# Side-chain replacements in an antibody Fv against a RelE/StbE toxin

The starting design is an antibody Fv that sits across a helical stretch of its target, a type II toxin-antitoxin mRNA interferase of the RelE/StbE family from Nephila pilipes.

Target sequence: MVLALHFATKRVRQSLHDFPVRIQRKFEDSLSLLRIDPFAGKRLTGKLAGYWSMRVTHSCRILYTFDSETLCVHRMAYHKRAYQ

Starting design: VH: QVQLLESGGKLVKPGGSLRLSCAASGFNFIRSPMIWIRQAPGKGLEWISYIEPLGTYIIYADSLMGRFTISRDNAKNSLYLQMNSLRTEDTAVYYCAREHKPVDEDDDGDDYIEHWGQGTLVTVSS VL: DIVMTQSPLSLPVTPGEPASISCRSSQSLVDSDGDTVLEWYLQKPGQSPQLLIYLVSKRASGVPDRFSGSGSGTDFTLKISRVEAEDAGVYYCMQDLDEPRTFGGGTKVEIK

Modelled complex:
Amino acid sequence: MVLALHFATKRVRQSLHDFPVRIQRKFEDSLSLLRIDPFAGKRLTGKLAGYWSMRVTHSCRILYTFDSETLCVHRMAYHKRAYQ
Amino acid sequence: QVQLLESGGKLVKPGGSLRLSCAASGFNFIRSPMIWIRQAPGKGLEWISYIEPLGTYIIYADSLMGRFTISRDNAKNSLYLQMNSLRTEDTAVYYCAREHKPVDEDDDGDDYIEHWGQGTLVTVSS
Amino acid sequence: DIVMTQSPLSLPVTPGEPASISCRSSQSLVDSDGDTVLEWYLQKPGQSPQLLIYLVSKRASGVPDRFSGSGSGTDFTLKISRVEAEDAGVYYCMQDLDEPRTFGGGTKVEIK
Repeated sequence: MVLALHFATKRVRQSLHDFPVRIQRKFEDSLSLLRIDPFAGKRLTGKLAGYWSMRVTHSCRILYTFDSETLCVHRMAYHKRAYQ
Repeated sequence: QVQLLESGGKLVKPGGSLRLSCAASGFNFIRSPMIWIRQAPGKGLEWISYIEPLGTYIIYADSLMGRFTISRDNAKNSLYLQMNSLRTEDTAVYYCAREHKPVDEDDDGDDYIEHWGQGTLVTVSS
Repeated sequence: DIVMTQSPLSLPVTPGEPASISCRSSQSLVDSDGDTVLEWYLQKPGQSPQLLIYLVSKRASGVPDRFSGSGSGTDFTLKISRVEAEDAGVYYCMQDLDEPRTFGGGTKVEIK
């Protein structure tokens, strides 16, 4: 089952357009892979317990949650910012 | 074994339409971005279109915008190229191709065009 | 579009001798992560293209170590230390920094 895609806010959705086109493509590929298999990322611990992270590039991450029907994207950002 | 097998290439008159197919096997098709690339006879390679795993993000070469449509059917492991308003300069061998994605955090690799089909010849001539 | 310029167009080589192919891009191929996104492909006579090198210098699986890539920014080189008969074909560089991706015009390596 392919999960429905939601962004936590309009600002999160719009943030994709802040990246170069090549990086946007890589985010789009990663979002599709997460919709197919949300367990492909890493489960986070500590302050971010309950969230998951997926590597998009050396420096870019997706911060997300999911249930049986929906993938929710909370942040698309450079590694340092993704967790703050 | 990875296989990509294009079909549907034939002789078509200018202004005509043609649909190419690419049958994929031996890899996880739904997880792979797919690409069309063409090569005019005696000429170099030209990247023409890209589709991400779910078909929700698509890129075309600017020169082909509006005339060609890439699509995929993940249930059939198949990639398609619908070509409309064909011109003589569209005469080429058309290759489908699979893009490689790095597998994990420890992989310093990048995306590249990993597997190419044998190609199918489209000839656009009066 | 980023223009990729290859030289020479044709390169006849005696077996066992080195070969060197040049590729130049119309702009820097360094991306926001610091990677230089330049690849080399070989199309042997009558075959589909195959990957040789990605990220300027990384050899694809199964590619012999007589093939090496180098360069930075806008200037790139593919070297074959000792050319073998099976190396005949057309070599293409390709950039994946920006859309659309673009190939160089090709360098035909012929074995004398």

Binder residues are marked HC (heavy chain) or LC (light chain) and numbered sequentially along each chain. Unmarked residues belong to the target. All structures and effects described here are a model's predictions and have not been measured.

Acidic residues from CDR-H3, CDR-L1 and CDR-L3 surround the basic helical residues Arg22, Arg25 and Lys26. CDR-H1 and CDR-H2 lie farther along, around Ser32 and Ile36, while CDR-L1 also reaches Thr57, His58 and Ser59.

## HC E99A and LC R101K

Relative to the start, HC E99A with LC R101K is predicted to weaken the association greatly. Originally, HC Glu99 forms a salt bridge with Arg25, and LC Arg101 lies near that same positive charge. The variant cannot be placed reliably. Alanine leaves no polar group to face the helix, which may matter, but the two effects cannot be separated.

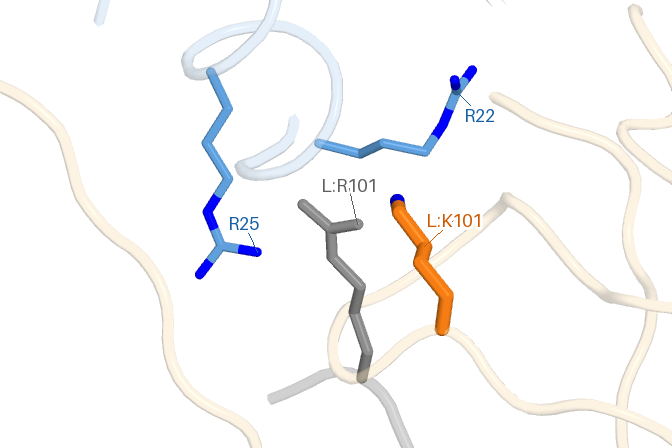
LC R101K is shown near Arg22 and Arg25, with the old side chain gray, the new one orange and target residues blue. These views use one predicted model apiece and draw its polar contacts as dashes; the text counts only contacts that most of the models share.

## LC D33W

With LC D33W, the binder is expected to bind much less tightly. The aspartate hydrogen-bonds to Thr57 and Ser59 and touches His58. Tryptophan keeps the Ser59 bond and reaches Ile23 and Tyr78, but loses the Thr57 bond and the His58 contact. HC Lys101 also gives up its salt bridge with Asp29 and meets the Val56 backbone, suggesting that the bulky ring disturbs the wider fit.

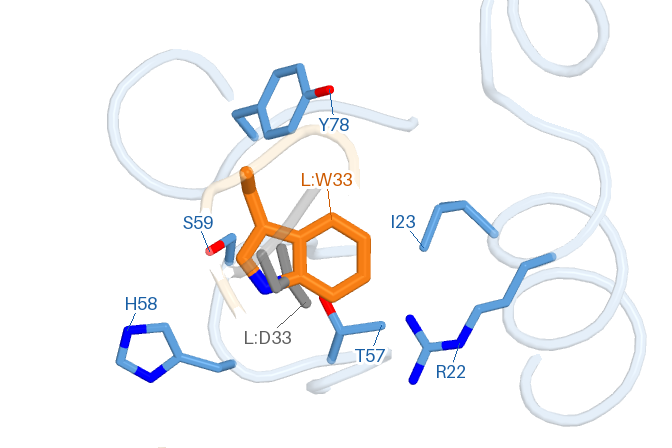
LC D33W is shown with Ile23, Thr57, His58, Ser59 and Tyr78.

## LC D96S

Applied to the starting design, LC D96S disfavors predicted binding. Serine keeps the backbone hydrogen bond to Arg22 but loses the aspartate's salt bridges with Arg22 and Arg25. A neutral hydroxyl is probably a poor substitute for a carboxylate between two arginines.

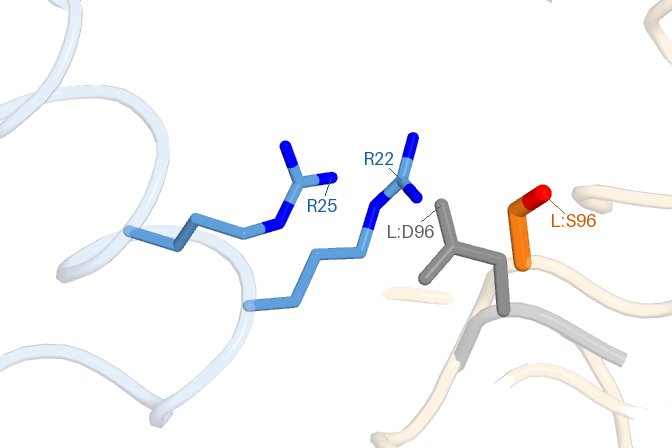
LC D96S is shown with Arg22 and Arg25.

## HC D107N and LC D96L

Together, HC D107N and LC D96L weaken the modelled association. HC Asn107 makes a backbone hydrogen bond to Arg55, which the aspartate only grazes, while HC Glu105 loses its contacts with Arg55 and Arg61. Like serine, LC Leu96 keeps the backbone bond and forfeits the salt bridges, again suggesting that charge matters here.

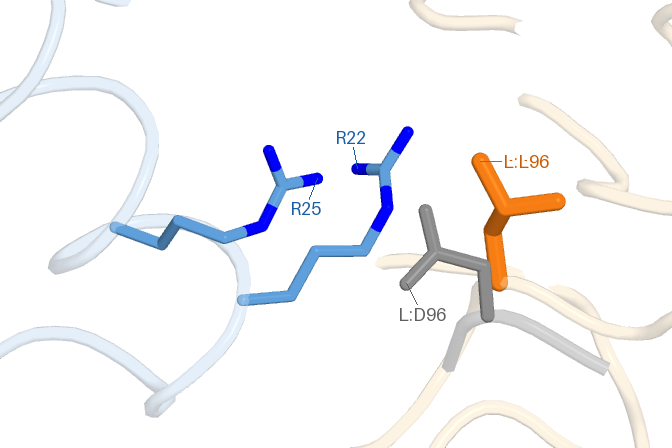
LC D96L is shown with Arg22 and Arg25.

## HC D108E and LC D31P

With HC D108E and LC D31P, the binder is predicted to bind far less tightly. HC residue 108 merely trades a glancing contact with His58 for one with Arg55. Proline removes the salt bridge from LC Asp31 to Arg22 and may constrain CDR-L1, making it the likelier cause. CDR-H3 contacts shift too, and HC Lys101 loses its salt bridge with Asp29.

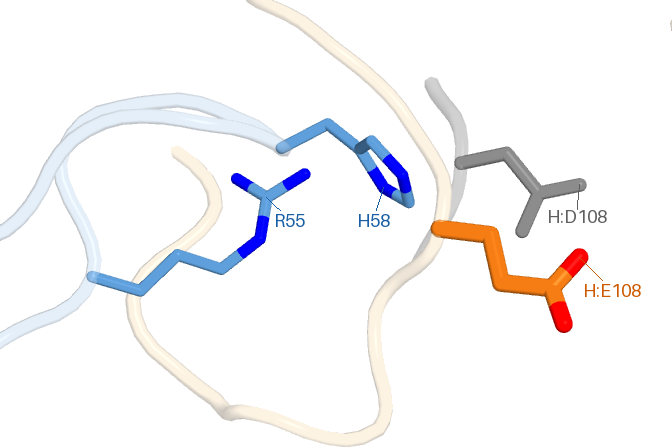
HC D108E is shown with Arg55 and His58.

## HC E52L and HC K101N

Combining HC E52L with HC K101N strongly disfavors computed binding. Beforehand, HC Glu52 hydrogen-bonds to Ser32, and HC Lys101 lies against Asp29 in a salt bridge. The variant has no dependable binding geometry. Leucine brings a nonpolar group to a polar patch and asparagine lacks lysine's reach, so either could contribute.

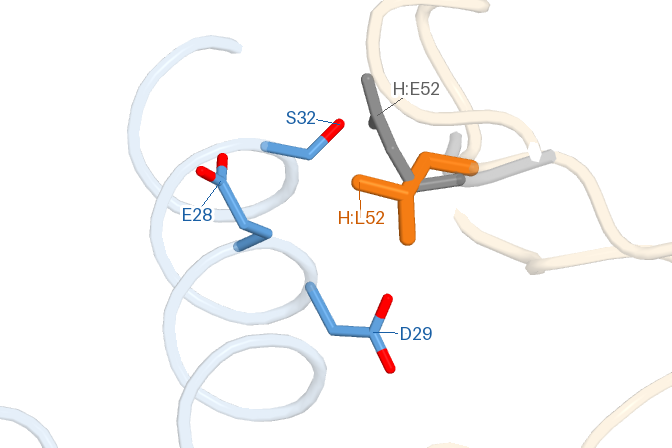
HC E52L is shown with Glu28, Asp29 and Ser32.

## HC E52N and HC Y57F

Relative to the start, HC E52N with HC Y57F strengthens the predicted association. HC Asn52 keeps the Ser32 hydrogen bond and adds one to the Glu28 backbone. Removing a negative charge near Glu28 and Asp29 plausibly helps as well. HC Phe57 rests against Arg25 and Glu28 as tyrosine does. The pair is carried forward as the best design so far.

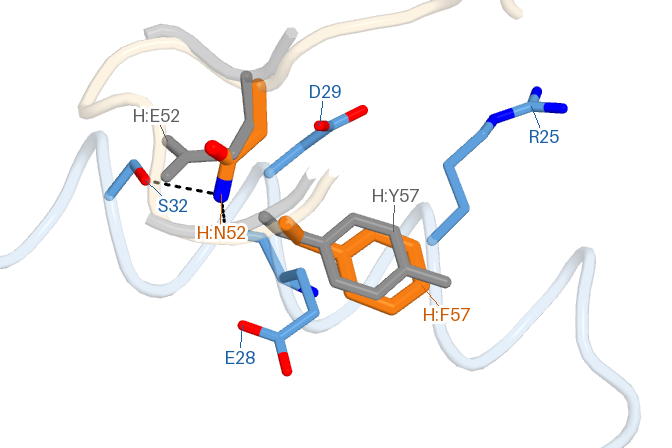
HC Y57F and HC E52N are shown with Arg25, Glu28, Asp29 and Ser32.

## HC R31I and HC L54K

With HC R31I and HC L54K, the binder is expected to bind much less tightly than the best design so far. HC Arg31 lies against Leu33 and Ile36 and pairs with Asp37, while HC Leu54 nestles among Val2, Ser32, Arg35 and Ile36. The variant's placement is uncertain. Losing the salt bridge could hurt, as could putting lysine in a partly hydrophobic site beside Arg35.

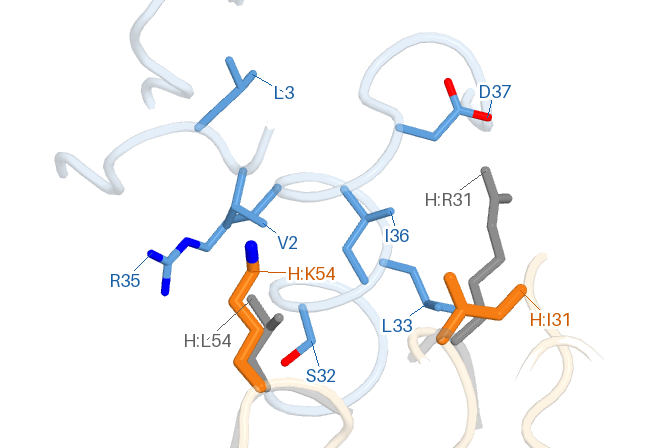
HC L54K and HC R31I are overlaid on the earlier design's pose, with Val2, Leu33, Arg35, Ile36 and Asp37.

## HC I58K and LC E99M

Applied to the best design so far, HC I58K with LC E99M favors predicted binding. HC residue 58 makes no consistent target contact in either form. LC Met99 gives up the glutamate's salt bridge with Arg25 but stays against Val21, which may prefer a nonpolar neighbor. Elsewhere, HC Glu105 gains a backbone hydrogen bond to Arg55. Neither replacement can be credited alone, and both are kept.

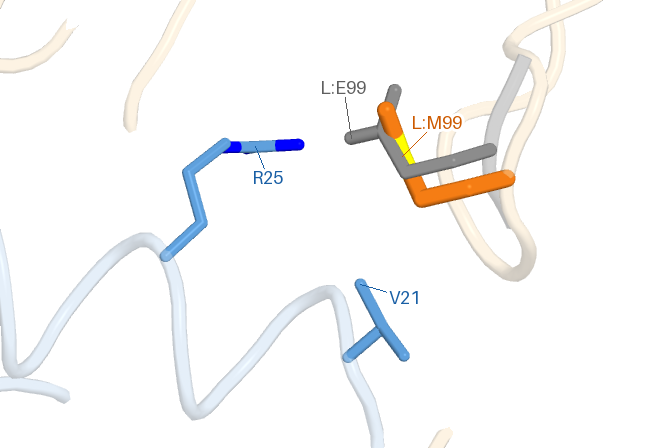
LC E99M is shown with Val21 and Arg25.

## HC N52T and HC F57Y

Against the best design so far, HC N52T with HC F57Y leaves the modelled association about the same. HC Thr52 touches Glu28 and Asp29 without the Ser32 hydrogen bond. HC Tyr57 stays on Arg25 and Glu28 but loses contact with Gln24. The Ser32 bond thus seems dispensable, and the earlier gain may owe more to removing the charge. Neither replacement is kept.

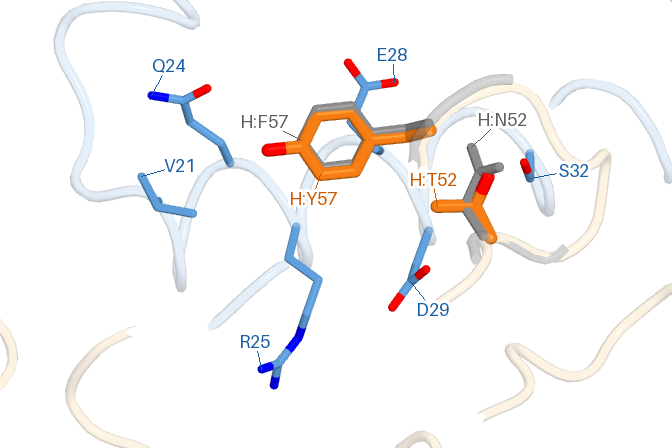
HC F57Y and HC N52T are shown with Gln24, Arg25, Glu28, Asp29 and Ser32.

## HC I30V and LC S32A

With HC I30V and LC S32A, the binder is predicted to bind about as tightly. The shorter valine still reaches Ile36. Alanine loses the serine's hydrogen bond to Tyr78 and only brushes that residue, suggesting that the bond adds little. The best design so far stands.

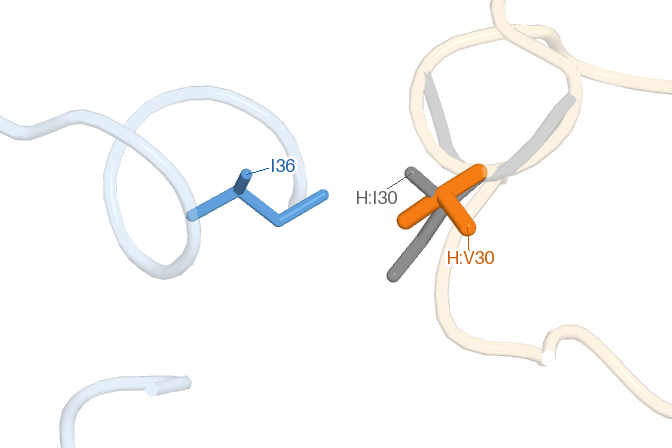
HC I30V is shown with Ile36.

## LC D33N and LC R101Y

Applied together, LC D33N and LC R101Y heavily disfavor computed binding. LC Asp33 hydrogen-bonds to Thr57 and Ser59, and LC Arg101 sits near Arg25. Tyrosine would remove that apparent repulsion, yet the variant finds no convincing pose. The contacts do not reveal which replacement is responsible.

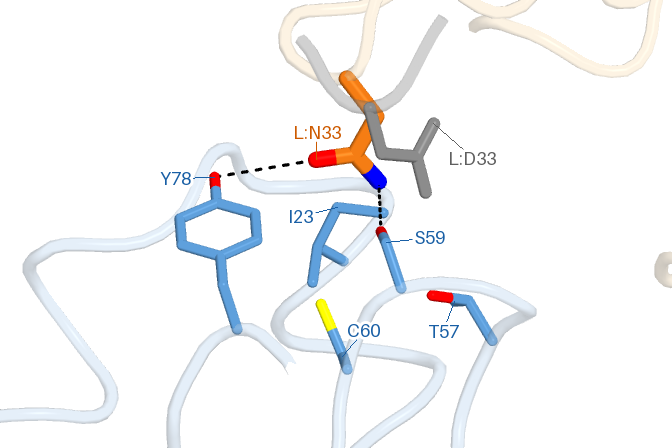
LC D33N is shown with Thr57, Ser59 and Tyr78.

## HC E99Q

Relative to the best design so far, HC E99Q strengthens the predicted association. The glutamate by now only skims Arg25, whereas glutamine hydrogen-bonds to Asp29. HC Lys101 exchanges its Asp29 salt bridge for hydrogen bonds to Ser30 and the Lys26 backbone. An amide can donate a hydrogen bond to Asp29, which neither a charged glutamate nor alanine can, and this probably explains the gain. The replacement is carried forward.

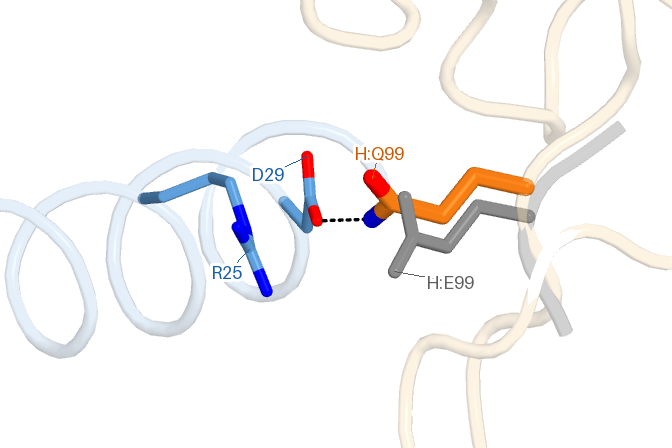
HC E99Q is shown with Arg25 and Asp29.

## HC P33R and LC D96H

With HC P33R and LC D96H, the binder is expected to bind far less tightly. HC Pro33 sits against Asp29, and LC Asp96 pairs with Arg25. No reliable complex emerges for the variant. Arginine may be too large for the proline's place, and histidine, like serine and leucine, lacks the negative charge.

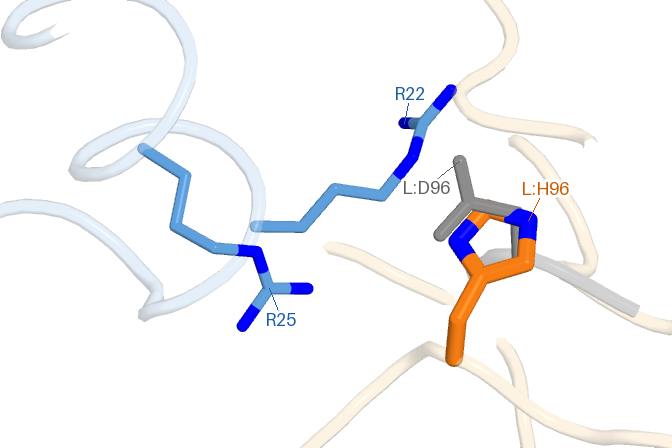
LC D96H is shown with Arg22 and Arg25.

## HC Y50Q and HC E105Q

Applied to the best design so far, HC Y50Q with HC E105Q is roughly neutral for predicted binding. HC Gln50 loses the tyrosine's hydrogen bond to Asp29 and only grazes Arg25. HC Gln105 loses the Lys42 salt bridge and the backbone bond to Arg55. New contacts from HC Asn52 to Asp29 and LC Met99 to Arg22 may compensate. The pair is not kept.

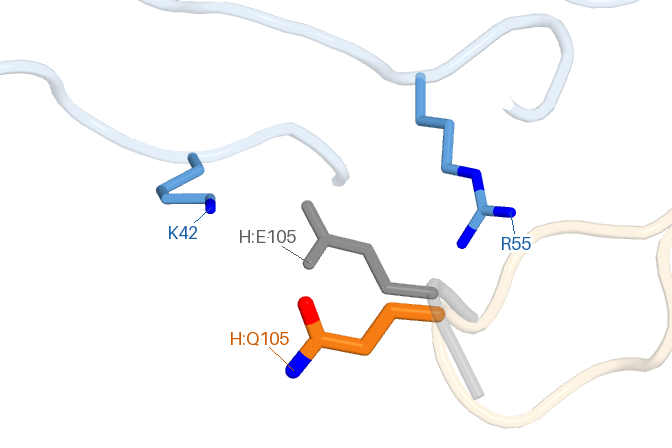
HC E105Q is shown with Lys42 and Arg55.

## HC E105M

Compared with the best design so far, HC E105M leaves the computed association essentially unchanged. Methionine retains the backbone hydrogen bond to Arg55 and loses contact with Lys42. As with glutamine, the missing salt bridge appears to cost little. The glutamate stays.

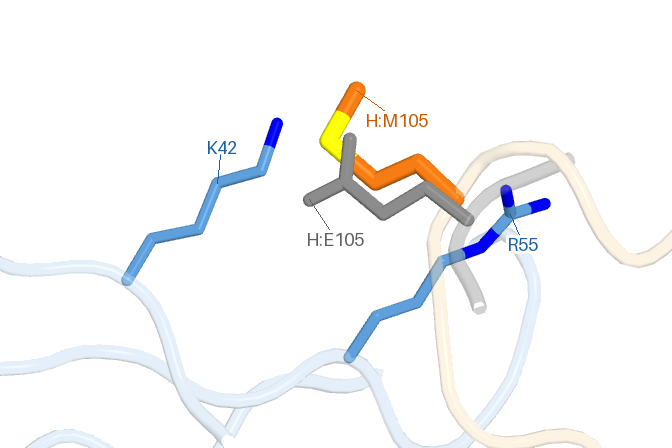
HC E105M is shown with Lys42 and Arg55.

## HC R31S and HC P53Y

With HC R31S and HC P53Y, the binder is predicted to bind much less tightly. HC Arg31 covers Leu33 and Ile36, and HC Pro53 fits against Asp29 and Ser32. The variant cannot be positioned with confidence. Serine may be too short to supply that cover, and tyrosine may crowd the helix.

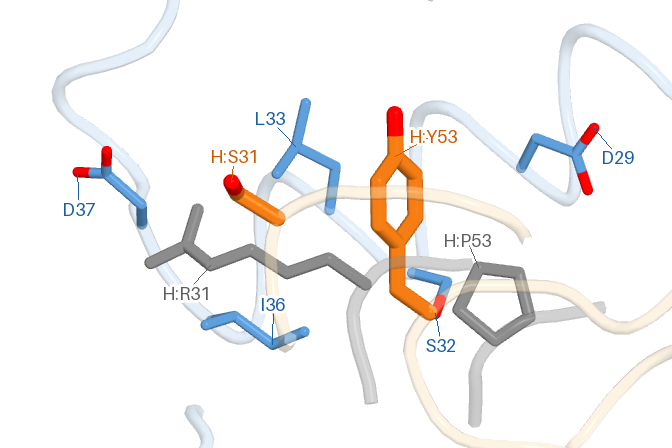
HC P53Y and HC R31S are shown with Asp29, Ser32, Leu33 and Ile36.

## HC L54P and HC D110R

Together, HC L54P and HC D110R sharply disfavor modelled binding. HC Leu54 fills its site by Ile36 and makes a backbone hydrogen bond to Ser32, while HC Asp110 pairs with Arg22 and Lys26. The variant's pose is unresolved. Proline lacks both leucine's reach and a backbone NH, and arginine would face positive charges, so both replacements are suspect.

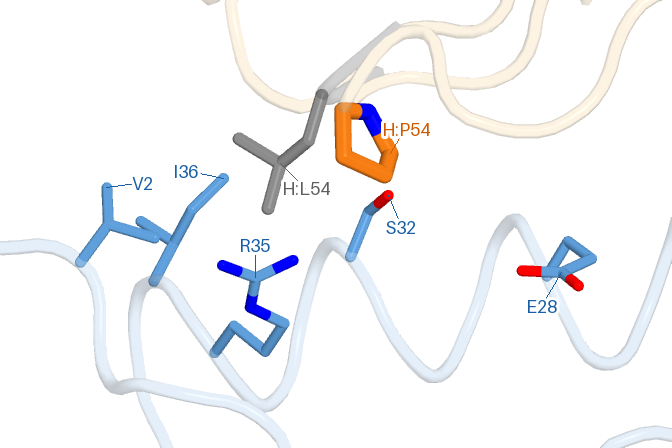
HC L54P is overlaid on the earlier design's pose, with Val2, Ser32, Arg35 and Ile36.

## The final design

The best design overall carries HC E52N, Y57F, I58K and E99Q with LC E99M. It is predicted to bind far better than the start, with a confidently modelled interface.

Final design: VH: QVQLLESGGKLVKPGGSLRLSCAASGFNFIRSPMIWIRQAPGKGLEWISYINPLGTFKIYADSLMGRFTISRDNAKNSLYLQMNSLRTEDTAVYYCARQHKPVDEDDDGDDYIEHWGQGTLVTVSS VL: DIVMTQSPLSLPVTPGEPASISCRSSQSLVDSDGDTVLEWYLQKPGQSPQLLIYLVSKRASGVPDRFSGSGSGTDFTLKISRVEAEDAGVYYCMQDLDMPRTFGGGTKVEIK

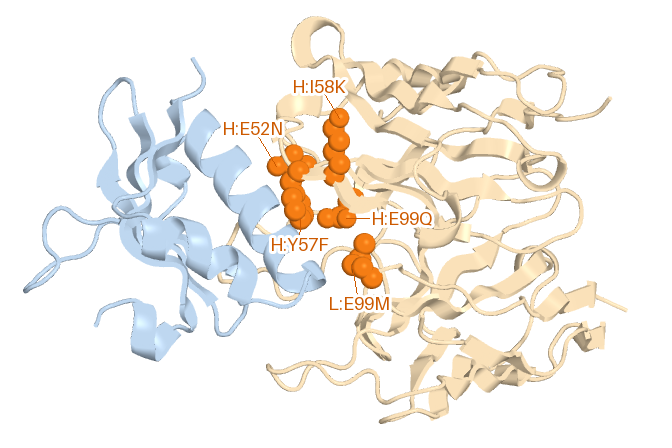
The final complex is shown with the target pale blue, the binder pale orange and side chains that differ from the start as orange spheres.

## What the target wants

The predictions favor carboxylates facing Arg22, Arg25 and Lys26. The evidence is clearest for LC Asp96, with LC Asp31, HC Asp110 and HC Asp111 completing the cluster. At the Thr57 to Ser59 edge, they favor the small LC Asp33 over a bulky ring.

Near Glu28 and Asp29, the preference turns to neutral polar groups: glutamine at HC 99, and asparagine or threonine at HC 52, alongside the long HC Lys101. Nonpolar contacts come from HC Leu54 by Ile36, an aromatic ring at HC 57 over Arg25, and LC Met99 against Val21.

Not every salt bridge seems necessary, since HC 105 and LC 99 tolerate losing theirs. The predictions argue against neutralizing LC Asp96 or enlarging LC Asp33. They also caution against disturbing HC Arg31, Pro33, Pro53, Leu54, Lys101 and Asp110, or LC Asp31 and Arg101, although that evidence comes only from paired replacements.